Client: How does a binder cover a greasy patch while satisfying the charged and polar groups around it? That is the problem at this site on a DUF924-domain-containing protein from Penicillium subrubescens.

The target is: MAPKTYKDVLDFWFGAKSSRDYLRPKPFWYGSPADDKYVRKHLSECYEAARDGTLDHWRVRGKGEGALTLILLLDQVPRNIFRDTPEAYATDSKAVSVSRYAIERDSL

The starting minibinder, of 74 residues, is: MLKPREIAEAALARFKEEQPDYKNMSPEEATEALYDYFLKQAEENGVSEDDEELQGYMRAVLVLFQNFELRRRQ

Folding the sequences together gives this model.
Amino acid sequence: MAPKTYKDVLDFWFGAKSSRDYLRPKPFWYGSPADDKYVRKHLSECYEAARDGTLDHWRVRGKGEGALTLILLLDQVPRNIFRDTPEAYATDSKAVSVSRYAIERDSL
Amino acid sequence: MLKPREIAEAALARFKEEQPDYKNMSPEEATEALYDYFLKQAEENGVSEDDEELQGYMRAVLVLFQNFELRRRQ
Repeated sequence: MAPKTYKDVLDFWFGAKSSRDYLRPKPFWYGSPADDKYVRKHLSECYEAARDGTLDHWRVRGKGEGALTLILLLDQVPRNIFRDTPEAYATDSKAVSVSRYAIERDSL
Repeated sequence: MLKPREIAEAALARFKEEQPDYKNMSPEEATEALYDYFLKQAEENGVSEDDEELQGYMRAVLVLFQNFELRRRQ
């Protein structure tokens, strides 16, 4: 089932805070076509929402967690979902804008 | 002793200083190496790697590292 909140996305990407591998780099971040299919299944809807602006309010939510999630969805996730296609980079400028916004506000 | 935020930021700075060729590593290799710097920096400052505040800043640094340092290199 696709994640519905920025916390759900972060839990998917980094693991649950109670897990032994929390924050440790995950093989699926850089992985095979099967790993990319796994990311696509869980995060495509969130990516499309981030791309289309309906999640822009996340950039001020959760003491930086919302902004961080937007950056992840706009930078890393499309590289997994649309690997080797131009769509992989389609939201790069928006990801940079969110990153600069969050850094300038010292919210991360 | 550094605070959790300062630990995470110092770990990145130290990684970049001591591993100046990190941009030539694979993203997986670079990220794993940076993670080891988080652990080393936390230990040197007497902060548990499981400290919740530290983990929050580590997560932020990891995302920004991928965004600004590994994938947006010109």

Consultant: The binder's third helix crosses the target's hydrophobic F14, L68 and I71 and reaches its charged D75 and R79. The second helix lies against the target's L23 to P25 loop and Y30. Every structure and every effect on binding here comes from computation, not measurement.

Client: For the first trial, evaluate how N67->K in the binder affects affinity.

Consultant: Predicted affinity increases. The asparagine, on the third helix, rests against target I71 and D75. Lysine forms a salt bridge with D75, and binder R71 gains one too, while binder Q66 picks up a hydrogen bond to the backbone of target W29. Better pairing of D75, from either position, may explain the gain. This design becomes the current lead.

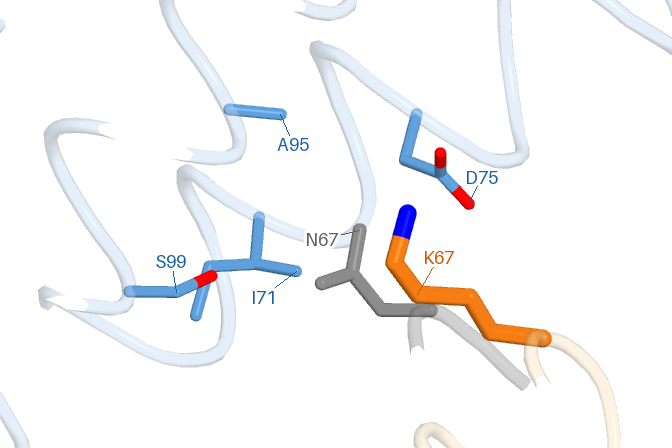
N67->K near target I71, D75 and A95, with the old side chain gray, the new one orange and target residues blue. Throughout, dashed lines are the polar contacts of just the one model drawn; the text counts only contacts that most of the models share.

Client: What would you expect from E28->Q, Y35->Q and L39->H together?

Consultant: Expect much weaker binding. Along the binder's second helix, position 28 still meets target Y30, and 39 loses only a marginal contact. Position 35 exchanges ring packing on target L23 and R24 for a backbone hydrogen bond to L23. That looks costly, though this trial cannot separate the mutations.

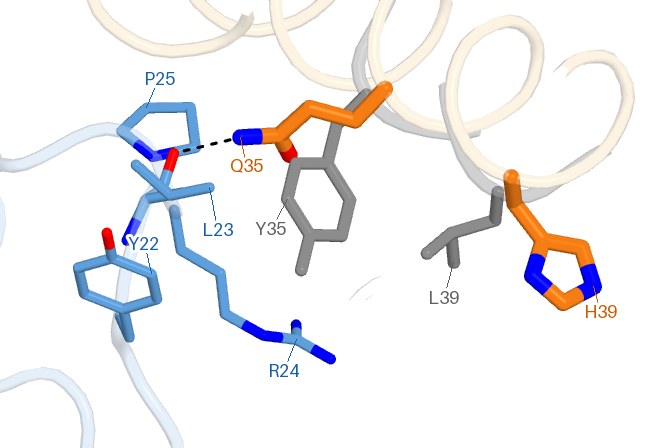
Y35->Q and L39->H beside target L23, R24 and P25.

Client: Does A60->G make this a weaker binder?

Consultant: No, predicted binding is about unchanged. Alanine's methyl group sits against target L68, which glycine only grazes. That small contact seems dispensable, but the current lead keeps alanine.

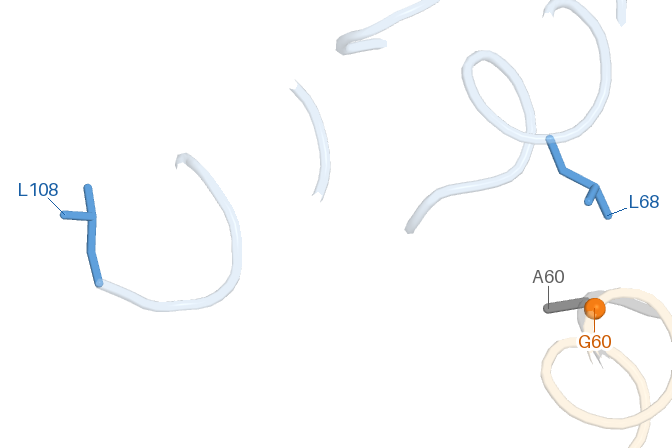
A60->G with target L68 and L108.

Client: Verdict on E52->D, Q55->V and R59->F?

Consultant: Strongly detrimental, as modelled. In the current lead, E52 pairs with target K17, Q55 lies against target Y22 and L23, and R59 bonds to target Y22 and E65. Shortening the acid and removing polar groups could undo this network, but the mutant has no reliable placement from which to read new contacts.

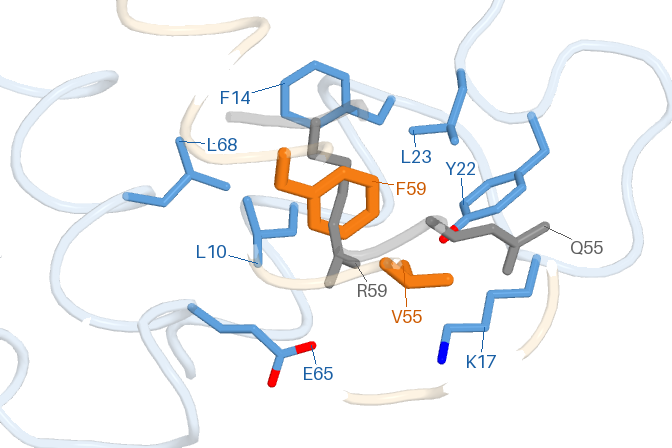
R59->F and Q55->V with target F14, Y22, L23 and E65.

Client: Is binding worse or better with Y35->Q alone?

Consultant: Far worse, by prediction. Glutamine touches target L23 and hydrogen-bonds to its backbone, but lacks tyrosine's packing on target R24. Binder Q55 also loses its contact with L23. The loop apparently favors a broad aromatic surface, and this mutation could suffice to explain the second trial.

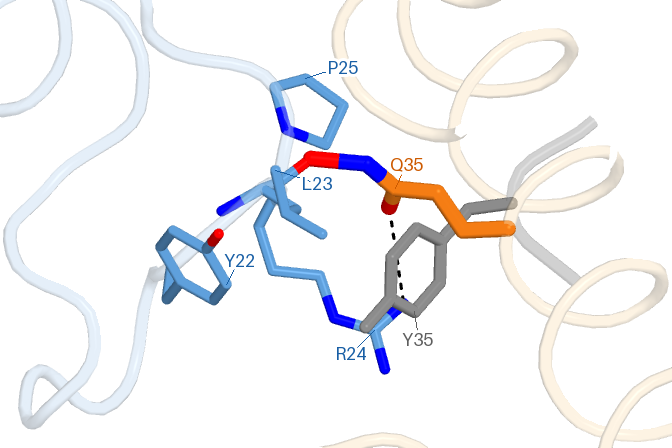
Y35->Q against target Y22, L23, R24 and P25.

Client: Suppose T31->L, K67->F and R71->Y were present. Would this be a poorer binder?

Consultant: Yes, a much poorer one is predicted. All three find packing partners: leucine on target P25, W29 and Y30, phenylalanine around target I71 and V96, and tyrosine on target Q76 and R79. However, the threonine's hydrogen bond to Y30 and the salt bridges to target D75 disappear. Extra packing seemingly fails to repay those polar losses, though no single mutation can be blamed.

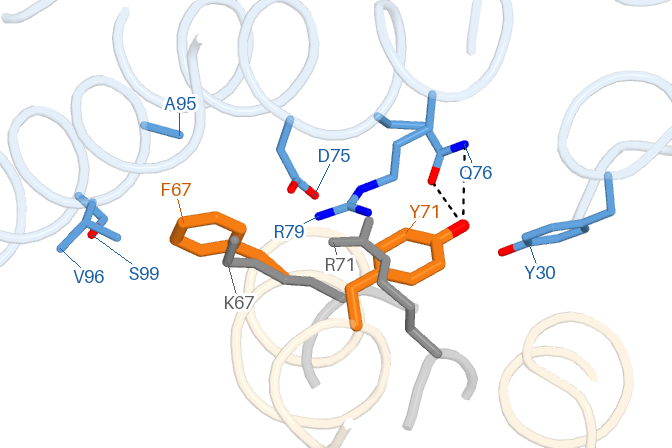
R71->Y and K67->F with target D75, Q76, R79 and V96.

Client: Evaluate the effect of L39->W on affinity.

Consultant: There is no discernible computed effect. Leucine just brushes target R24, and tryptophan just brushes target L23. This second-helix position is probably too peripheral for a large ring to help, and leucine stays.

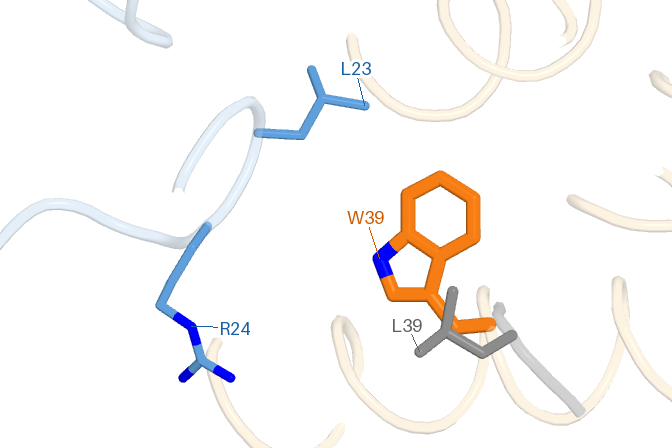
L39->W near target L23 and R24.

Client: What would you expect with L39->D, E52->T and R71->D?

Consultant: Expect far weaker binding, with no dependable model of the complex. The mutations remove the side chains that form salt bridges from position 52 to target K17 and from 71 to target D75. An aspartate at 71 might also repel D75, but the individual effects are unresolved.

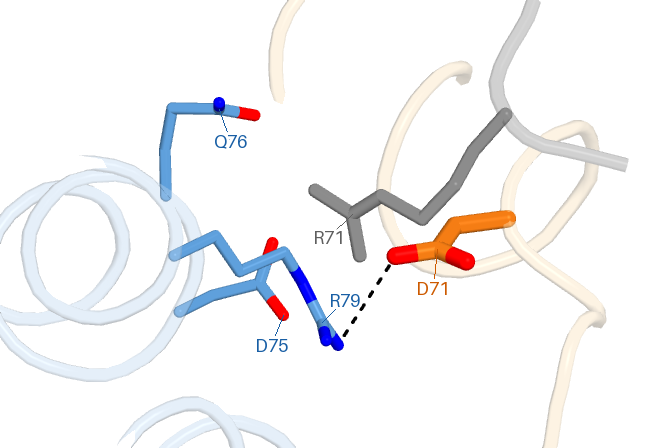
R71->D with target D75, Q76 and R79.

Client: Does R71->E by itself weaken binding?

Consultant: Yes, it is predicted to be weaker. Arginine, late in the third helix, pairs with target D75, hydrogen-bonds to target Q76 and lies against target R79 despite their like charges. Glutamate holds no lasting contact. I infer that repulsion from D75 outweighs any attraction to R79.

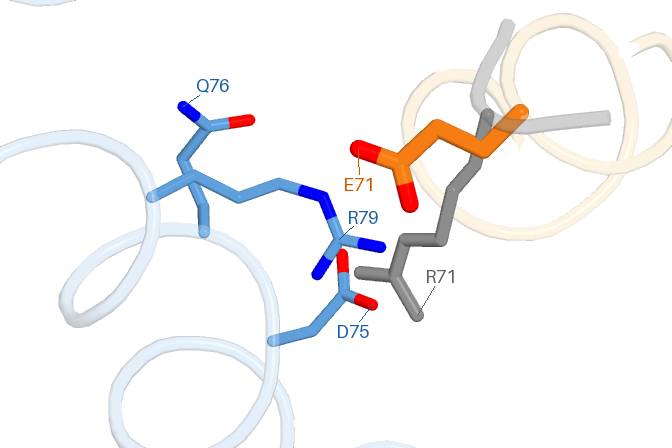
R71->E near target D75, Q76 and R79, with the old binder laid onto the new pose.

Client: Verdict on D36->N?

Consultant: Neutral in the prediction. The second-helix aspartate hardly reaches target R24, and asparagine has no stable partner on the target. The charge appears to contribute little, and the mutation is not kept.

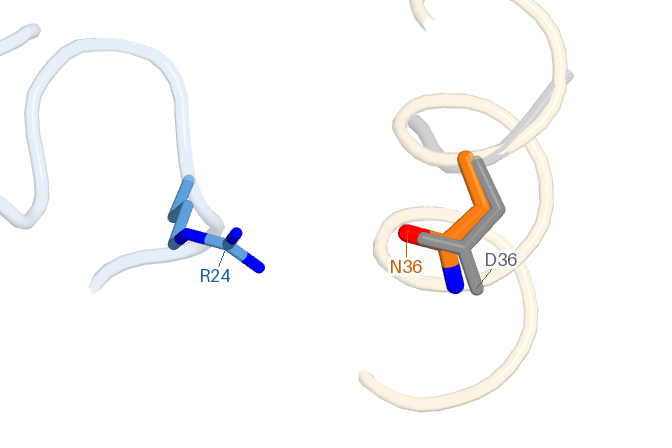
D36->N beside target R24.

Client: Is binding worse or better with R59->V?

Consultant: Neither; modelled binding stays about level. Valine keeps contact with target F14 but gives up target L23, the hydrogen bond to Y22 and the salt bridge to E65. It also removes a positive charge near target K17, and binder V63 gains packing on target F14 and I71. These changes may cancel. The current lead retains arginine.

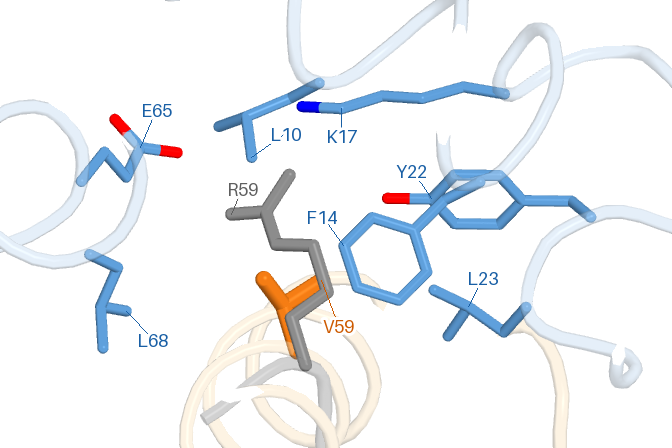
R59->V among target F14, K17, Y22 and E65.

Client: Suppose R71->H were present. Would the binder become poorer?

Consultant: No, it is predicted to become better. Histidine replaces the salt bridge with a hydrogen bond to target D75, keeps one to target Q76, and nestles against both and target R79. Being mostly neutral, it plausibly satisfies this mixed-charge patch without repelling R79. The current lead now carries K67 and H71.

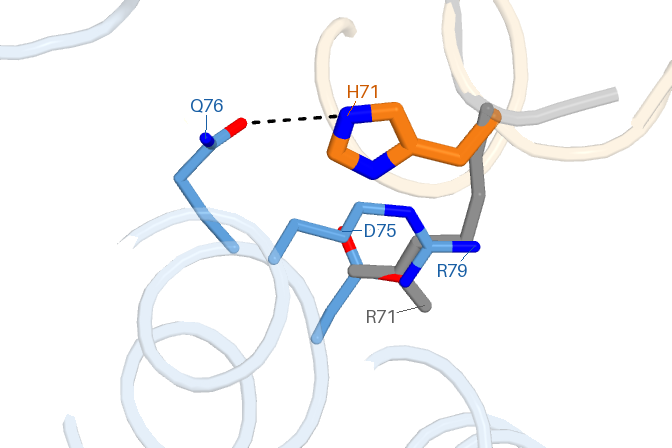
R71->H with target D75, Q76 and R79, the old binder overlaid on the new pose.

Client: Evaluate R5->K, R59->M and L62->Q together.

Consultant: Computed affinity increases. Methionine preserves arginine's packing on target L10, F14, L23 and L68, shedding both its polar bonds and its charge near target K17. Glutamine still covers F14 and adds a hydrogen bond to the L23 backbone. On the first helix, lysine loses the salt bridge to target D106. Positions 59 and 62 offer plausible explanations, but neither is isolated. All three mutations join the current lead.

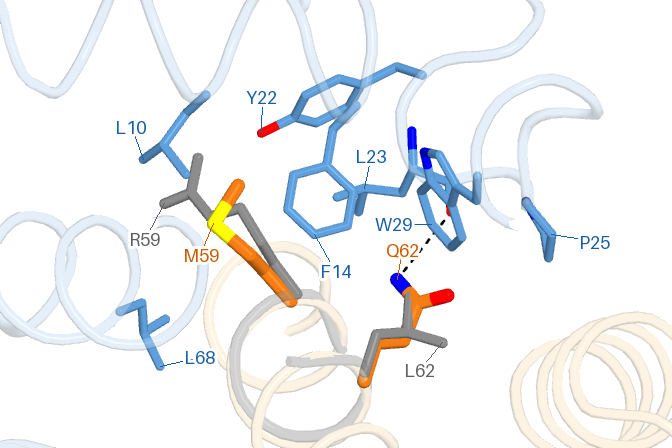
R59->M and L62->Q against target L10, F14, L23 and L68.

Client: What would you expect if K67->S were applied?

Consultant: Expect roughly unchanged binding. Serine gives up lysine's salt bridge to target D75 and its packing on target A95 and V96, while binder R72 gains a salt bridge to target D92. That may compensate, especially with binder H71 already engaging D75. Lysine stays.

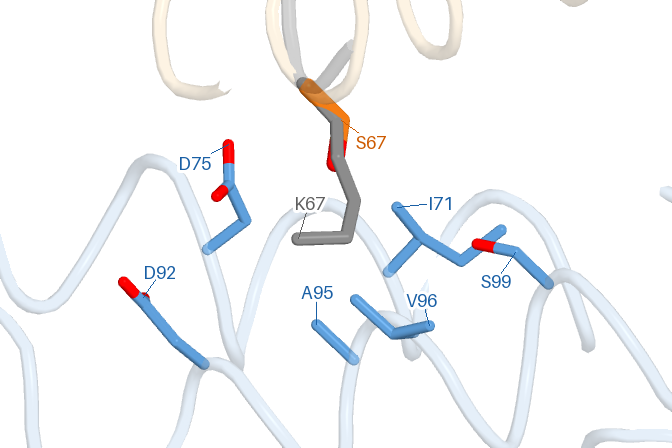
K67->S near target D75, D92, A95 and V96.

Client: Does Q66->K make it a weaker binder?

Consultant: Yes, much weaker in the prediction. This third-helix glutamine hydrogen-bonds to target Y30 and Q76, whereas lysine merely leans on Q76. Binder P27 and T31 also lose packing on target Y30 and P25, respectively. An amide can both donate and accept hydrogen bonds, which probably suits this spot better than a charged donor.

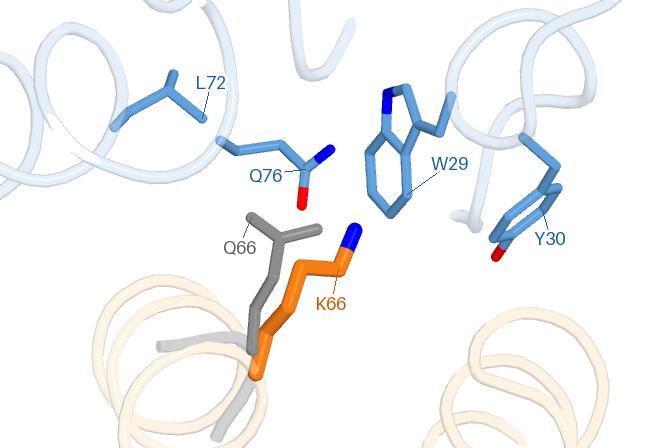
Q66->K with target W29, Y30 and Q76.

Client: Verdict on T31->V, M59->Y and H71->E?

Consultant: Predicted to be highly detrimental, with no trustworthy bound arrangement. Valine lacks the hydroxyl that bonds to target Y30, tyrosine may crowd methionine's place by target F14, and glutamate puts an acid where histidine meets target D75. Only the glutamate has also fared badly alone, so the others' shares are unknown.

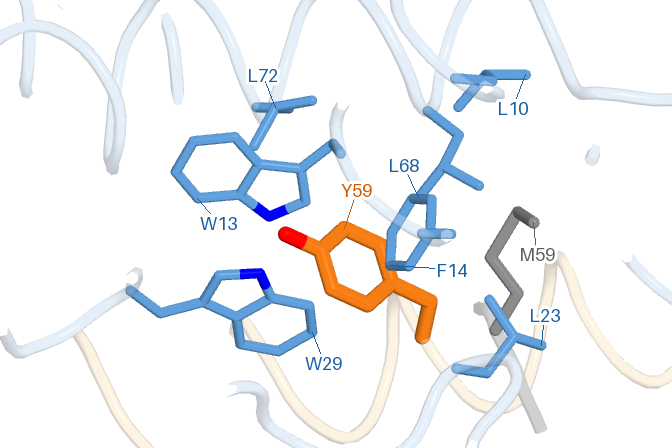
M59->Y among target L10, F14, L23 and L68.

Client: Is binding worse or better with K67->R?

Consultant: Neither, as computed. Arginine keeps the salt bridge to target D75 and adds one to target D92, but also approaches the target's positive R79. Attraction and repulsion may balance, and the current lead is unchanged.

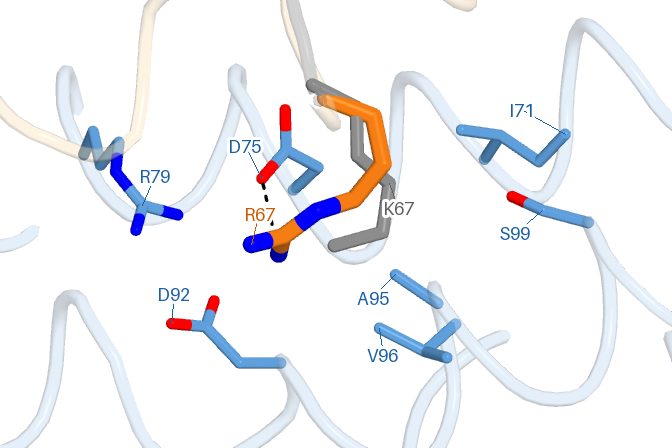
K67->R with target D75, R79 and D92.

Client: Suppose T31->R were present. Would that give a poorer binder?

Consultant: Yes, a far poorer one is expected. Threonine, on the second helix, tucks against target P25 and W29 and hydrogen-bonds to target Y30. A long, charged arginine probably cannot fit there, although the mutant's placement is too uncertain to confirm it.

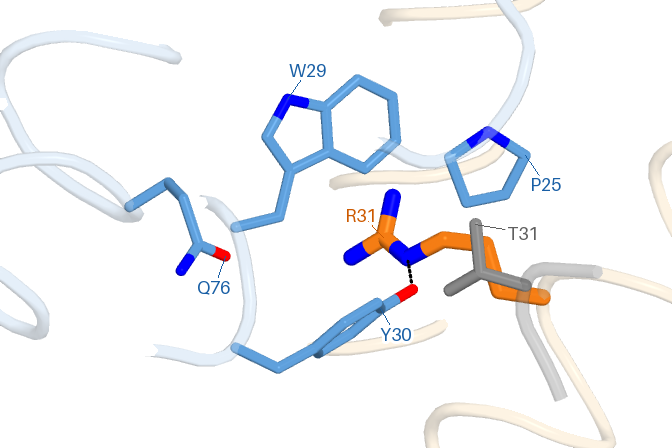
T31->R beside target P25, W29 and Y30.

Client: Evaluate the effect of E28->Q alone.

Consultant: Predicted affinity shows no discernible change. Glutamate skims target Y30 and glutamine rests against it, to no evident benefit. The charge seems unimportant here, and glutamate stays.

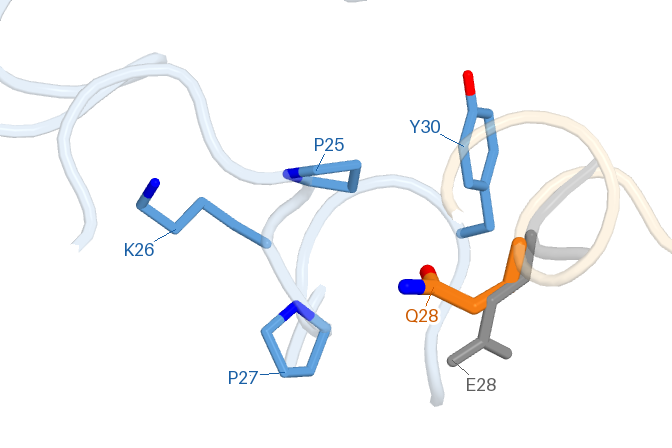
E28->Q near target P25 and Y30.

Client: Which design comes out best overall?

Consultant: The one carrying R5->K, R59->M, L62->Q, N67->K and R71->H. It is predicted to bind far better than the start, with a confidently modelled interface.

Its sequence is: MLKPKEIAEAALARFKEEQPDYKNMSPEEATEALYDYFLKQAEENGVSEDDEELQGYMMAVQVLFQKFELHRRQ

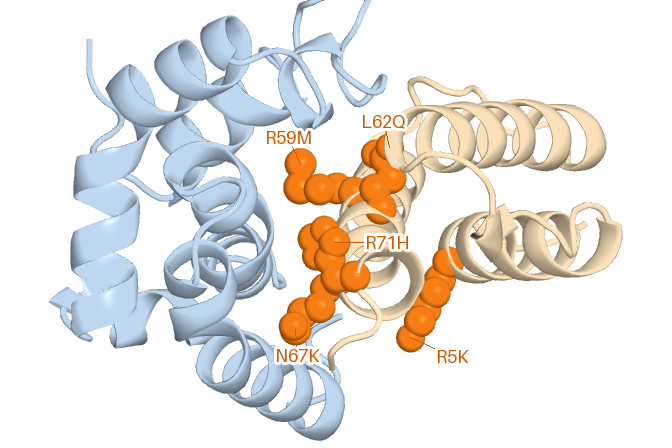
The whole final complex, with the target pale blue, the binder pale orange and side chains that differ from the start as orange spheres.

Client: So what does this target want from a binder?

Consultant: The predictions favor a nonpolar center bordered by well-matched hydrogen bonds. Binder M59 and V63 cover the patch around target F14 and L68, with binder Q62 reaching the target's L23 backbone, though the benefit of M59 and Q62 is seen only in combination. Single mutations support an aromatic ring at binder 35 against the target loop, a small side chain such as threonine at 31, an amide at 66 linking target Y30 and Q76, and histidine at 71 beside target D75 and R79. At 67, lysine improves on asparagine, yet serine and arginine do about as well as lysine in the best design.

Binder positions 28, 36, 39 and 60 tolerate the single mutations tried. The predictions argue against an acid at 71, a long cation at 31 or 66, losing the ring at 35, and trading several polar contacts at once for hydrophobic bulk.